# A helical minibinder for an Mrr domain protein

A phenylalanine near the start of the target chain marks one end of a largely hydrophobic helical stretch, with lysines and arginines alongside and a loop region nearby. The target is a restriction endonuclease type IV Mrr domain-containing protein from Methanosarcinales, possibly a single domain of it. The binder has 82 residues and three helices. All structures and binding outcomes here are computed predictions, not measurements.

Target sequence: MGLFRKLRKVISVIFENEAEQKGDDFEKYVVDLFDEKGFSIVQWTTDMARKHTRFVESDCGPDLVLRYRQTNEIFCVECKYRSKLFKGKLQWSSPKQLGRYRTFANDNLVPFFVVIGLGGKARKPKRMFCVPLEEANYPALSPELFEKFERSPKKKFLWKNGMMK

Starting binder: KLTKKEKKKKRKKQKKKDAIEQPEIIPEMVELGAPDEDIEMVEGFYVNYMANDDESDDEAEEMLDRLLAKIARDNRRRLRRQ

A model of the two together, with the target as the first chain:
């Protein structure tokens, strides 16, 4: 039988409750950085269906689909929180998950951004990065890459010329 | 009953399947907030498992069970201190 399927399942059971809370906390934190007058939330997807071990066809989408009200531009945001780097890299995704995000972005032809919180607390991250998906080429990002997209974790998001800042 | 060659081929095939799973495990453990020591132990288990063609499936599973029990025990201790 699959030893590593057993490993993944048991690891999930050991750590699941704290990880779920941190992910939820950070997701809410990111939503609050989108000013209500400038942005509307088209879709806000939770991870509950995925965690019940049932695949849902629409479950491969991003955490957030947003609209910039002034131009009606639609874009996607995935929220990831990590307390620290692992071996000097930001381990934000997996090969399977990254593939699913790229497929979604290509199929829908929408801008896709990964908002990553690093350090501090999920509800008060020390550092934050907003990485366009086309720049997030690997599940583990080096500092030379992710630091180019660093932003203040306290500033509201801005939308200019198809780019989120 | 399987021959030595057939057992070795079966083990290599299973290791090919296991190699697909390992890249998902490390990111999952980091996302879950697992301590570096636990992640290093899981990584070490994977490296040893992949390198050791002579290890039986029962031996590999026993090693995995000991590893997981230690991780669970250490996590319970960490949670009590918080």
């Amino acid at each position: 039988m699959g030893l590593f399927r057993k490993l993944r399942k048991v690891i999930s059971v050991i750590f699941e409750n704290e990880a779920e809370q941190k992910g939820d906390d950070f997701e809410k934190y990111v939503v609050d950085l989108f000013d209500e007058k400038g942005f509307s939330i088209v879709q806000w997807t939770t991870d509950m269906a995925r965690k019940h071990t049932r695949f849902v066809e629409s479950d491969c989408g991003p955490d957030l689909v947003l609209r910039y009200r002034q131009t009606n531009e639609i874009f996607c945001v995935e929220c990831k929180y990590r307390s620290k780097l692992f071996k000097g890299k930001l381990q934000w995704s997996s090969p399977k998950q990254l593939g699913r995000y790229r497929t979604f972005a290509n199929d829908n032809l929408v801008p896709f951004f990964v908002v990553i919180g690093l350090g501090g607390k999920a509800r008060k991250p020390k550092r934050m990065f907003c990485v366009p998906l086309e720049e997030a080429n690997y599940p583990a990002l080096s500092p030379e890459l992710f630091e180019k997209f660093e932003r203040s974790p306290k500033k509201k998001f801005l939308w200019k010329n198809g780019m989120m800042k | 009953k399987l021959t030595k060659k057939e057992k070795k081929k079966k083990r290599k095939k299973q290791k090919k399947k296991d190699a697909i799973e390992q890249p998902e495990i490390i990111p999952e453990m980091v996302e879950l907030g697992a301590p570096d020591e636990d992640i290093e132990m899981v990584e070490g288990f994977y490296v040893n498992y992949m390198a050791n063609d002579d290890e039986s499936d029962d031996e590999a599973e026993e090693m995995l069970d000991r590893l997981l029990a230690k991780i669970a025990r250490d996590n319970r201790r960490r949670l009590r201190r918080q």

Each variant is compared with the reference, the best design so far, which begins as the starting binder.

## The hydrophobic helix and its edges

The binder change Phe45Ile ranks lower. Phe45, in helix 2, rests against the target's Phe4, and the isoleucine variant has no reliable predicted pose. A shorter, branched side chain probably cannot replace the contact between aromatic rings.

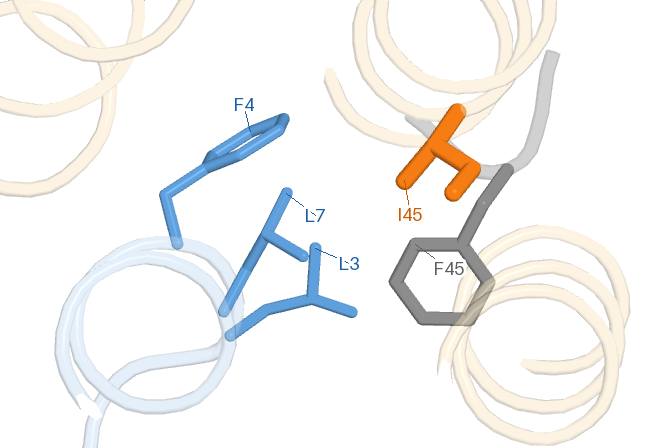
Phe45Ile near target Leu3, Phe4 and Leu7, with the old side chain gray, the new one orange and target residues blue. Only one of the repeated predictions is pictured each time, with dashes for its possible hydrogen bonds; some don't hold up in repeat predictions, and the text doesn't count them.

With Met29Gln, predicted binding is far weaker. Met29, in helix 1, lies against the target's Ile11, and the variant cannot be placed with confidence. Glutamine is similar in length, so the likely cost is putting a polar amide against a hydrocarbon surface.

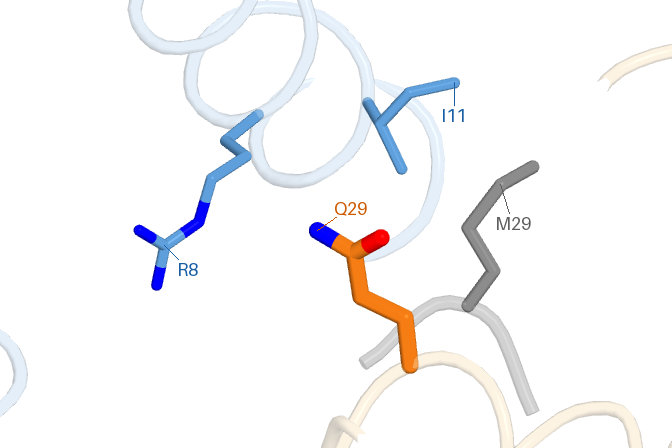
Met29Gln near target Arg8 and Ile11, with the variant overlaid on the earlier design's pose.

Tyr46Asp also sends computed binding sharply down. Tyr46, in helix 2, is another partner of the target's Phe4. The new pose is uncertain, but a short, charged aspartate is presumably a poor cover for that ring.

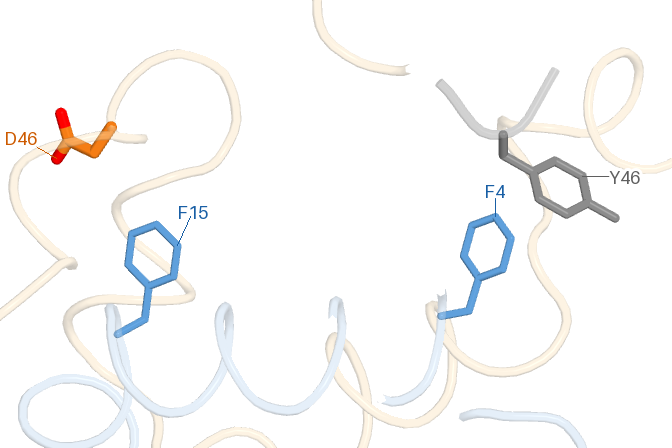
Tyr46Asp near target Phe4 and Phe15, with the variant overlaid on the earlier design's pose.

Glu43Ala is predicted to bind worse. Glu43, in helix 2, forms a salt bridge with Lys87 in the target's loop region. Alanine has no charge to offer, and no dependable pose emerges.

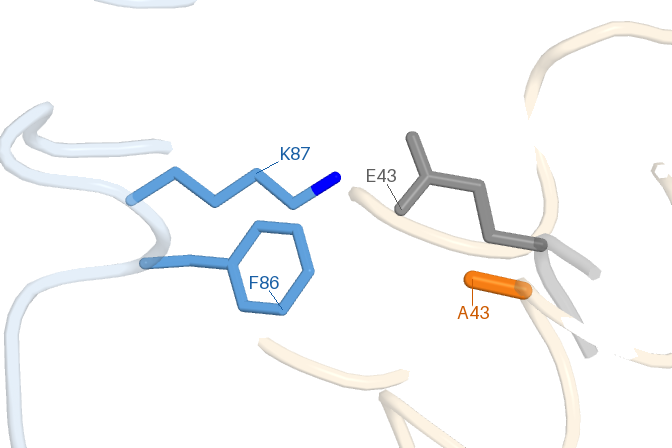
Glu43Ala beside target Phe86 and Lys87.

Predicted affinity decreases with Arg78Gly. Arg78, in helix 3, only grazes the target's Phe15, so that contact explains little, and the variant's placement is unresolved. Glycine's flexibility may destabilize the helix.

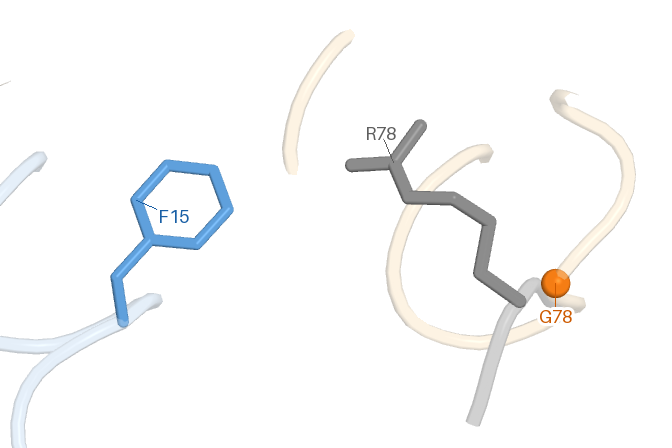
Arg78Gly near target Phe15, with the variant overlaid on the earlier design's pose.

Glu43Val ranks lower, again without a trustworthy pose. Neither valine nor alanine can pair with the target's Lys87, which suggests that the acidic group matters here. The starting binder is still the reference.

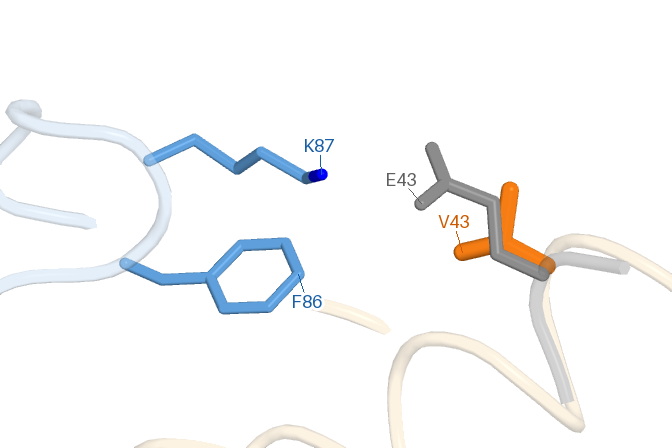
Glu43Val beside target Phe86 and Lys87.

## Around target Arg82 and Phe86

Glu31Met ranks higher and becomes the reference. Glu31, in helix 1, touches the target's Arg82 and forms a salt bridge with it. Methionine gives up the bridge, stays against Arg82 and also reaches Ser93. A flexible nonpolar chain may suit the hydrocarbon stem of that arginine better than an acid suits its tip.

Other contacts shift too, which blurs the cause. Binder Glu28 and Leu79 gain packing against target Arg8 and Glu18, respectively. Binder Glu21 loses its Phe4 contact and Arg8 salt bridge, and Glu24 loses a hydrogen bond to Ser94.

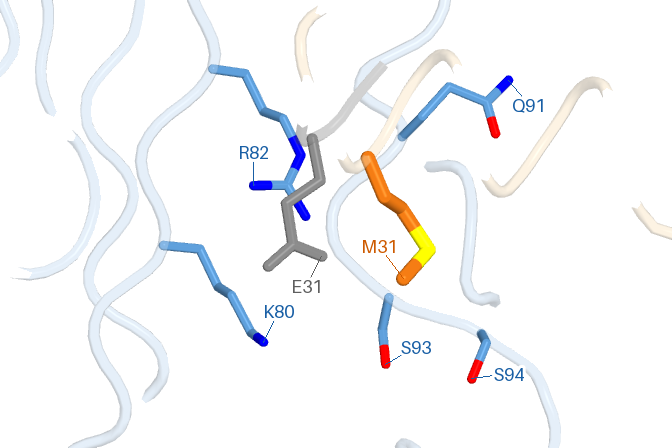
Glu31Met among target Lys80, Arg82, Gln91, Ser93 and Ser94.

Pro27Lys and Asn75His together increase predicted affinity, and both are carried forward. Pro27, in helix 1, has no consistent target contact in the reference, whereas lysine lies against Phe86 and Gln91. In helix 3, His75 keeps asparagine's contacts with target Ile14 and Phe15, including a hydrogen bond to the Ile14 backbone, and adds Glu18. Nearby, binder Val30 trades Gln91 for Lys84, and Met31 leaves Ser93. Both new side chains reach more of the target, but neither can be credited alone.

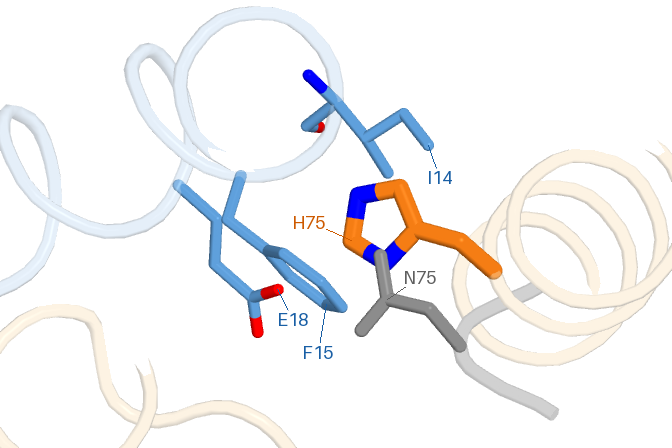
Asn75His beside target Ile14, Phe15 and Glu18.

Computed binding goes down with Ile39Tyr. Ile39, in helix 2, just brushes the target's Lys84, while tyrosine settles against Phe86. Binder Lys27 loses Phe86, and Val30 moves from Lys84 to Gln91. The bulky ring seems to compete with helix 1 for the same surface.

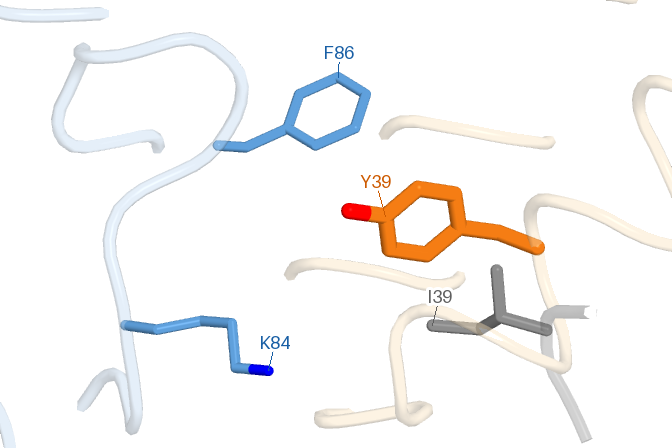
Ile39Tyr beside target Lys84 and Phe86.

Combining Ile25Met with Ile39Tyr also ranks lower than the reference. Met25, in helix 1, touches the same target residues as isoleucine: Phe4, Leu7 and Arg8. Tyr39 again takes Phe86, while Lys27 loses it and Val30 loses Lys84. The tyrosine could account for the result, leaving methionine's own effect unclear. Neither change is kept.

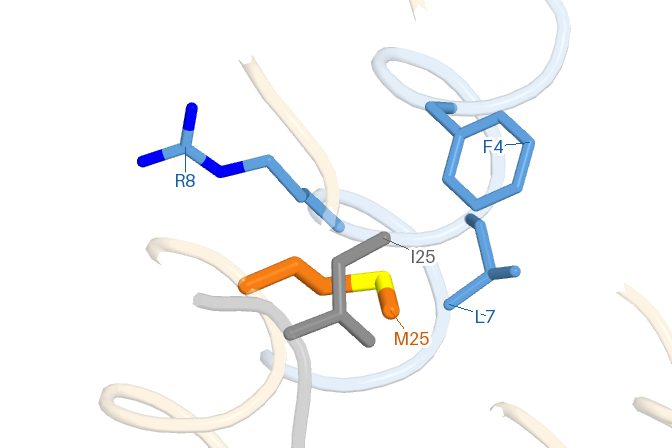
Ile25Met beside target Phe4, Leu7 and Arg8.

## Target Phe15, Phe4 and the polar rim

Asp38Phe is predicted to bind better and joins the reference. Both side chains at this helix 2 position touch the target's Phe15. Replacing a carboxylate with an aromatic ring plausibly gives Phe15 a more compatible neighbor. The gain comes even though binder His75 loses its hydrogen bond to the Ile14 backbone.

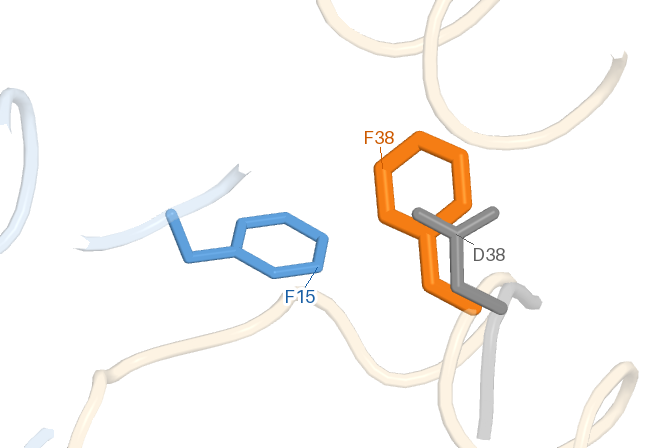
Asp38Phe beside target Phe15.

With Glu21Leu, predicted binding is stronger, and the change is kept. In the current reference, Glu21 in helix 1 forms a salt bridge with the target's Arg8, while leucine instead sits against Phe4. Covering that ring appears to be worth more than the charge pair, perhaps because binder Glu28 already pairs with Arg8.

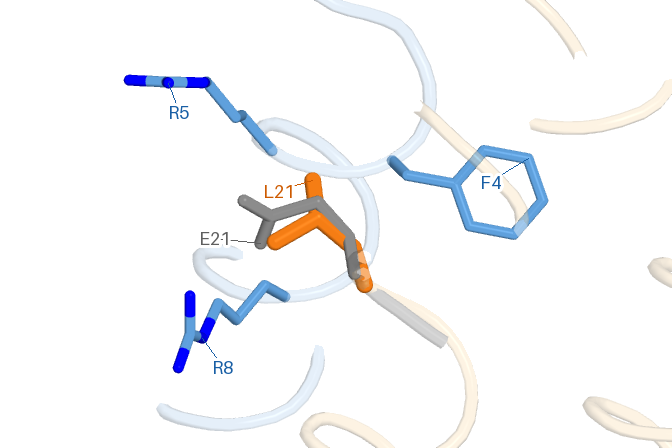
Glu21Leu beside target Phe4, Arg5 and Arg8.

Met31Arg ranks far lower. Met31 touches target Arg82 and Gln91, and arginine retains only Arg82, bringing like charges together. Binder Glu28 also loses its packing and salt bridge with Arg8, and Leu79 leaves Glu18, although His75 gains a hydrogen bond there. Repulsion is a reasonable explanation: of the side chains tried at position 31, the neutral one fares best and the positive one worst.

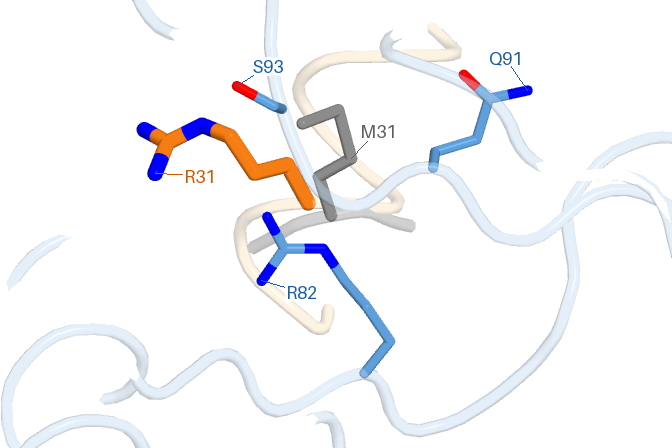
Met31Arg beside target Arg82, Gln91 and Ser93.

Pro35Leu with Asp65Gln causes a large decrease in predicted affinity. Pro35, in the loop between helices 1 and 2, makes only glancing contact with the target's Phe15. Asp65, in helix 3, forms a salt bridge with Lys6. The variant yields no convincing pose, and the cause could be a looser loop, the missing charge or both.

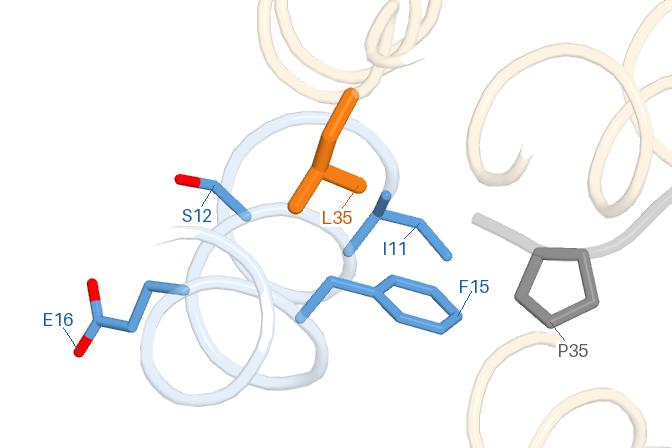
Pro35Leu near target Ile11, Ser12, Phe15 and Glu16, with the variant overlaid on the earlier design's pose.

Computed binding goes up with His75Gln, which becomes the reference. Glutamine keeps histidine's packing against target Ile14 and Phe15 and turns the Glu18 contact into a hydrogen bond. Longer than the original asparagine and more flexible than histidine, it may be better able to reach the acid while lying along the hydrophobic surface.

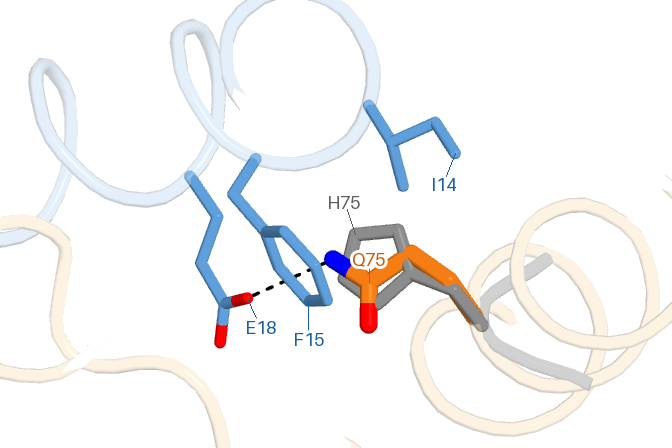
His75Gln beside target Ile14, Phe15 and Glu18.

Glu24Asp leaves predicted binding about the same and is not adopted. Either acid at this helix 1 position only skims the target's Arg8, so shortening the side chain probably disturbs little.

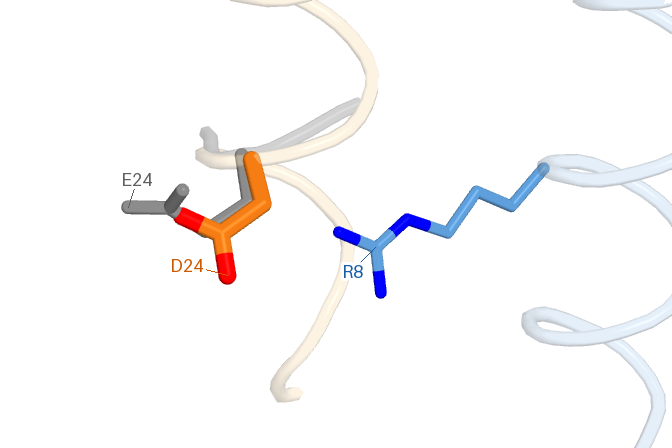
Glu24Asp near target Arg8.

Lys27Asp is predicted to bind much worse. Lysine lies against target Phe86 and Gln91, whereas aspartate loses Phe86 and scarcely reaches Gln91. Binder Val30 shifts from Lys84 to Gln91, and Met31 from Gln91 to Trp92 and Ser93. Lysine's long hydrocarbon stem is probably what is missed, though the reversed charge may contribute.

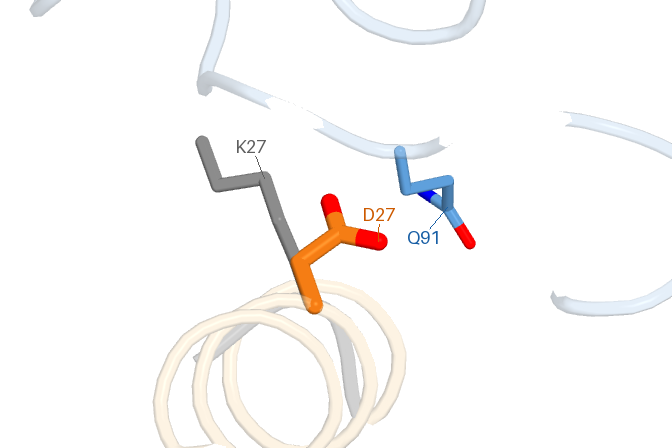
Lys27Asp near target Gln91, with the earlier binder overlaid on the new pose.

## The whole interface

The best design carries Glu21Leu, Pro27Lys, Glu31Met, Asp38Phe and Asn75Gln, the last reached by way of histidine. It ranks far higher than the starting binder, and its interface is predicted with confidence.

Final binder: KLTKKEKKKKRKKQKKKDAILQPEIIKEMVMLGAPDEFIEMVEGFYVNYMANDDESDDEAEEMLDRLLAKIARDQRRRLRRQ

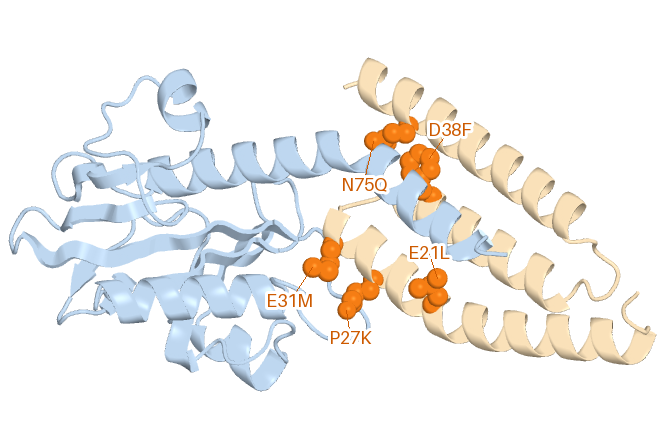
The final complex, with the target pale blue, the binder pale orange and side chains that differ from the start as orange spheres.

The predictions favor nonpolar cover along the target's hydrophobic helix. Target Phe4 takes aromatic rings at binder positions 45 and 46 and leucine at 21, Ile11 takes methionine at 29, and Phe15 takes phenylalanine at 38. Binder Ile25, Leu64, Leu68 and Ile71 fill out this surface in the model.

At the rim, the predictions favor long side chains: lysine at binder position 27 against target Phe86 and Gln91, methionine at 31 against Arg82, and glutamine at 75 toward Glu18. Acids at binder positions 28, 61 and 65 pair with target Arg8 and Lys6, though none is tested alone. Glu43 appears worth keeping, although its Lys87 salt bridge is not seen in the final model.

The changes that the predictions disfavor are polar side chains at binder positions 29 and 46, isoleucine at 45, arginine at 31, aspartate at 27, glycine at 78, and a tyrosine at 39 that appears to crowd the target's Phe86.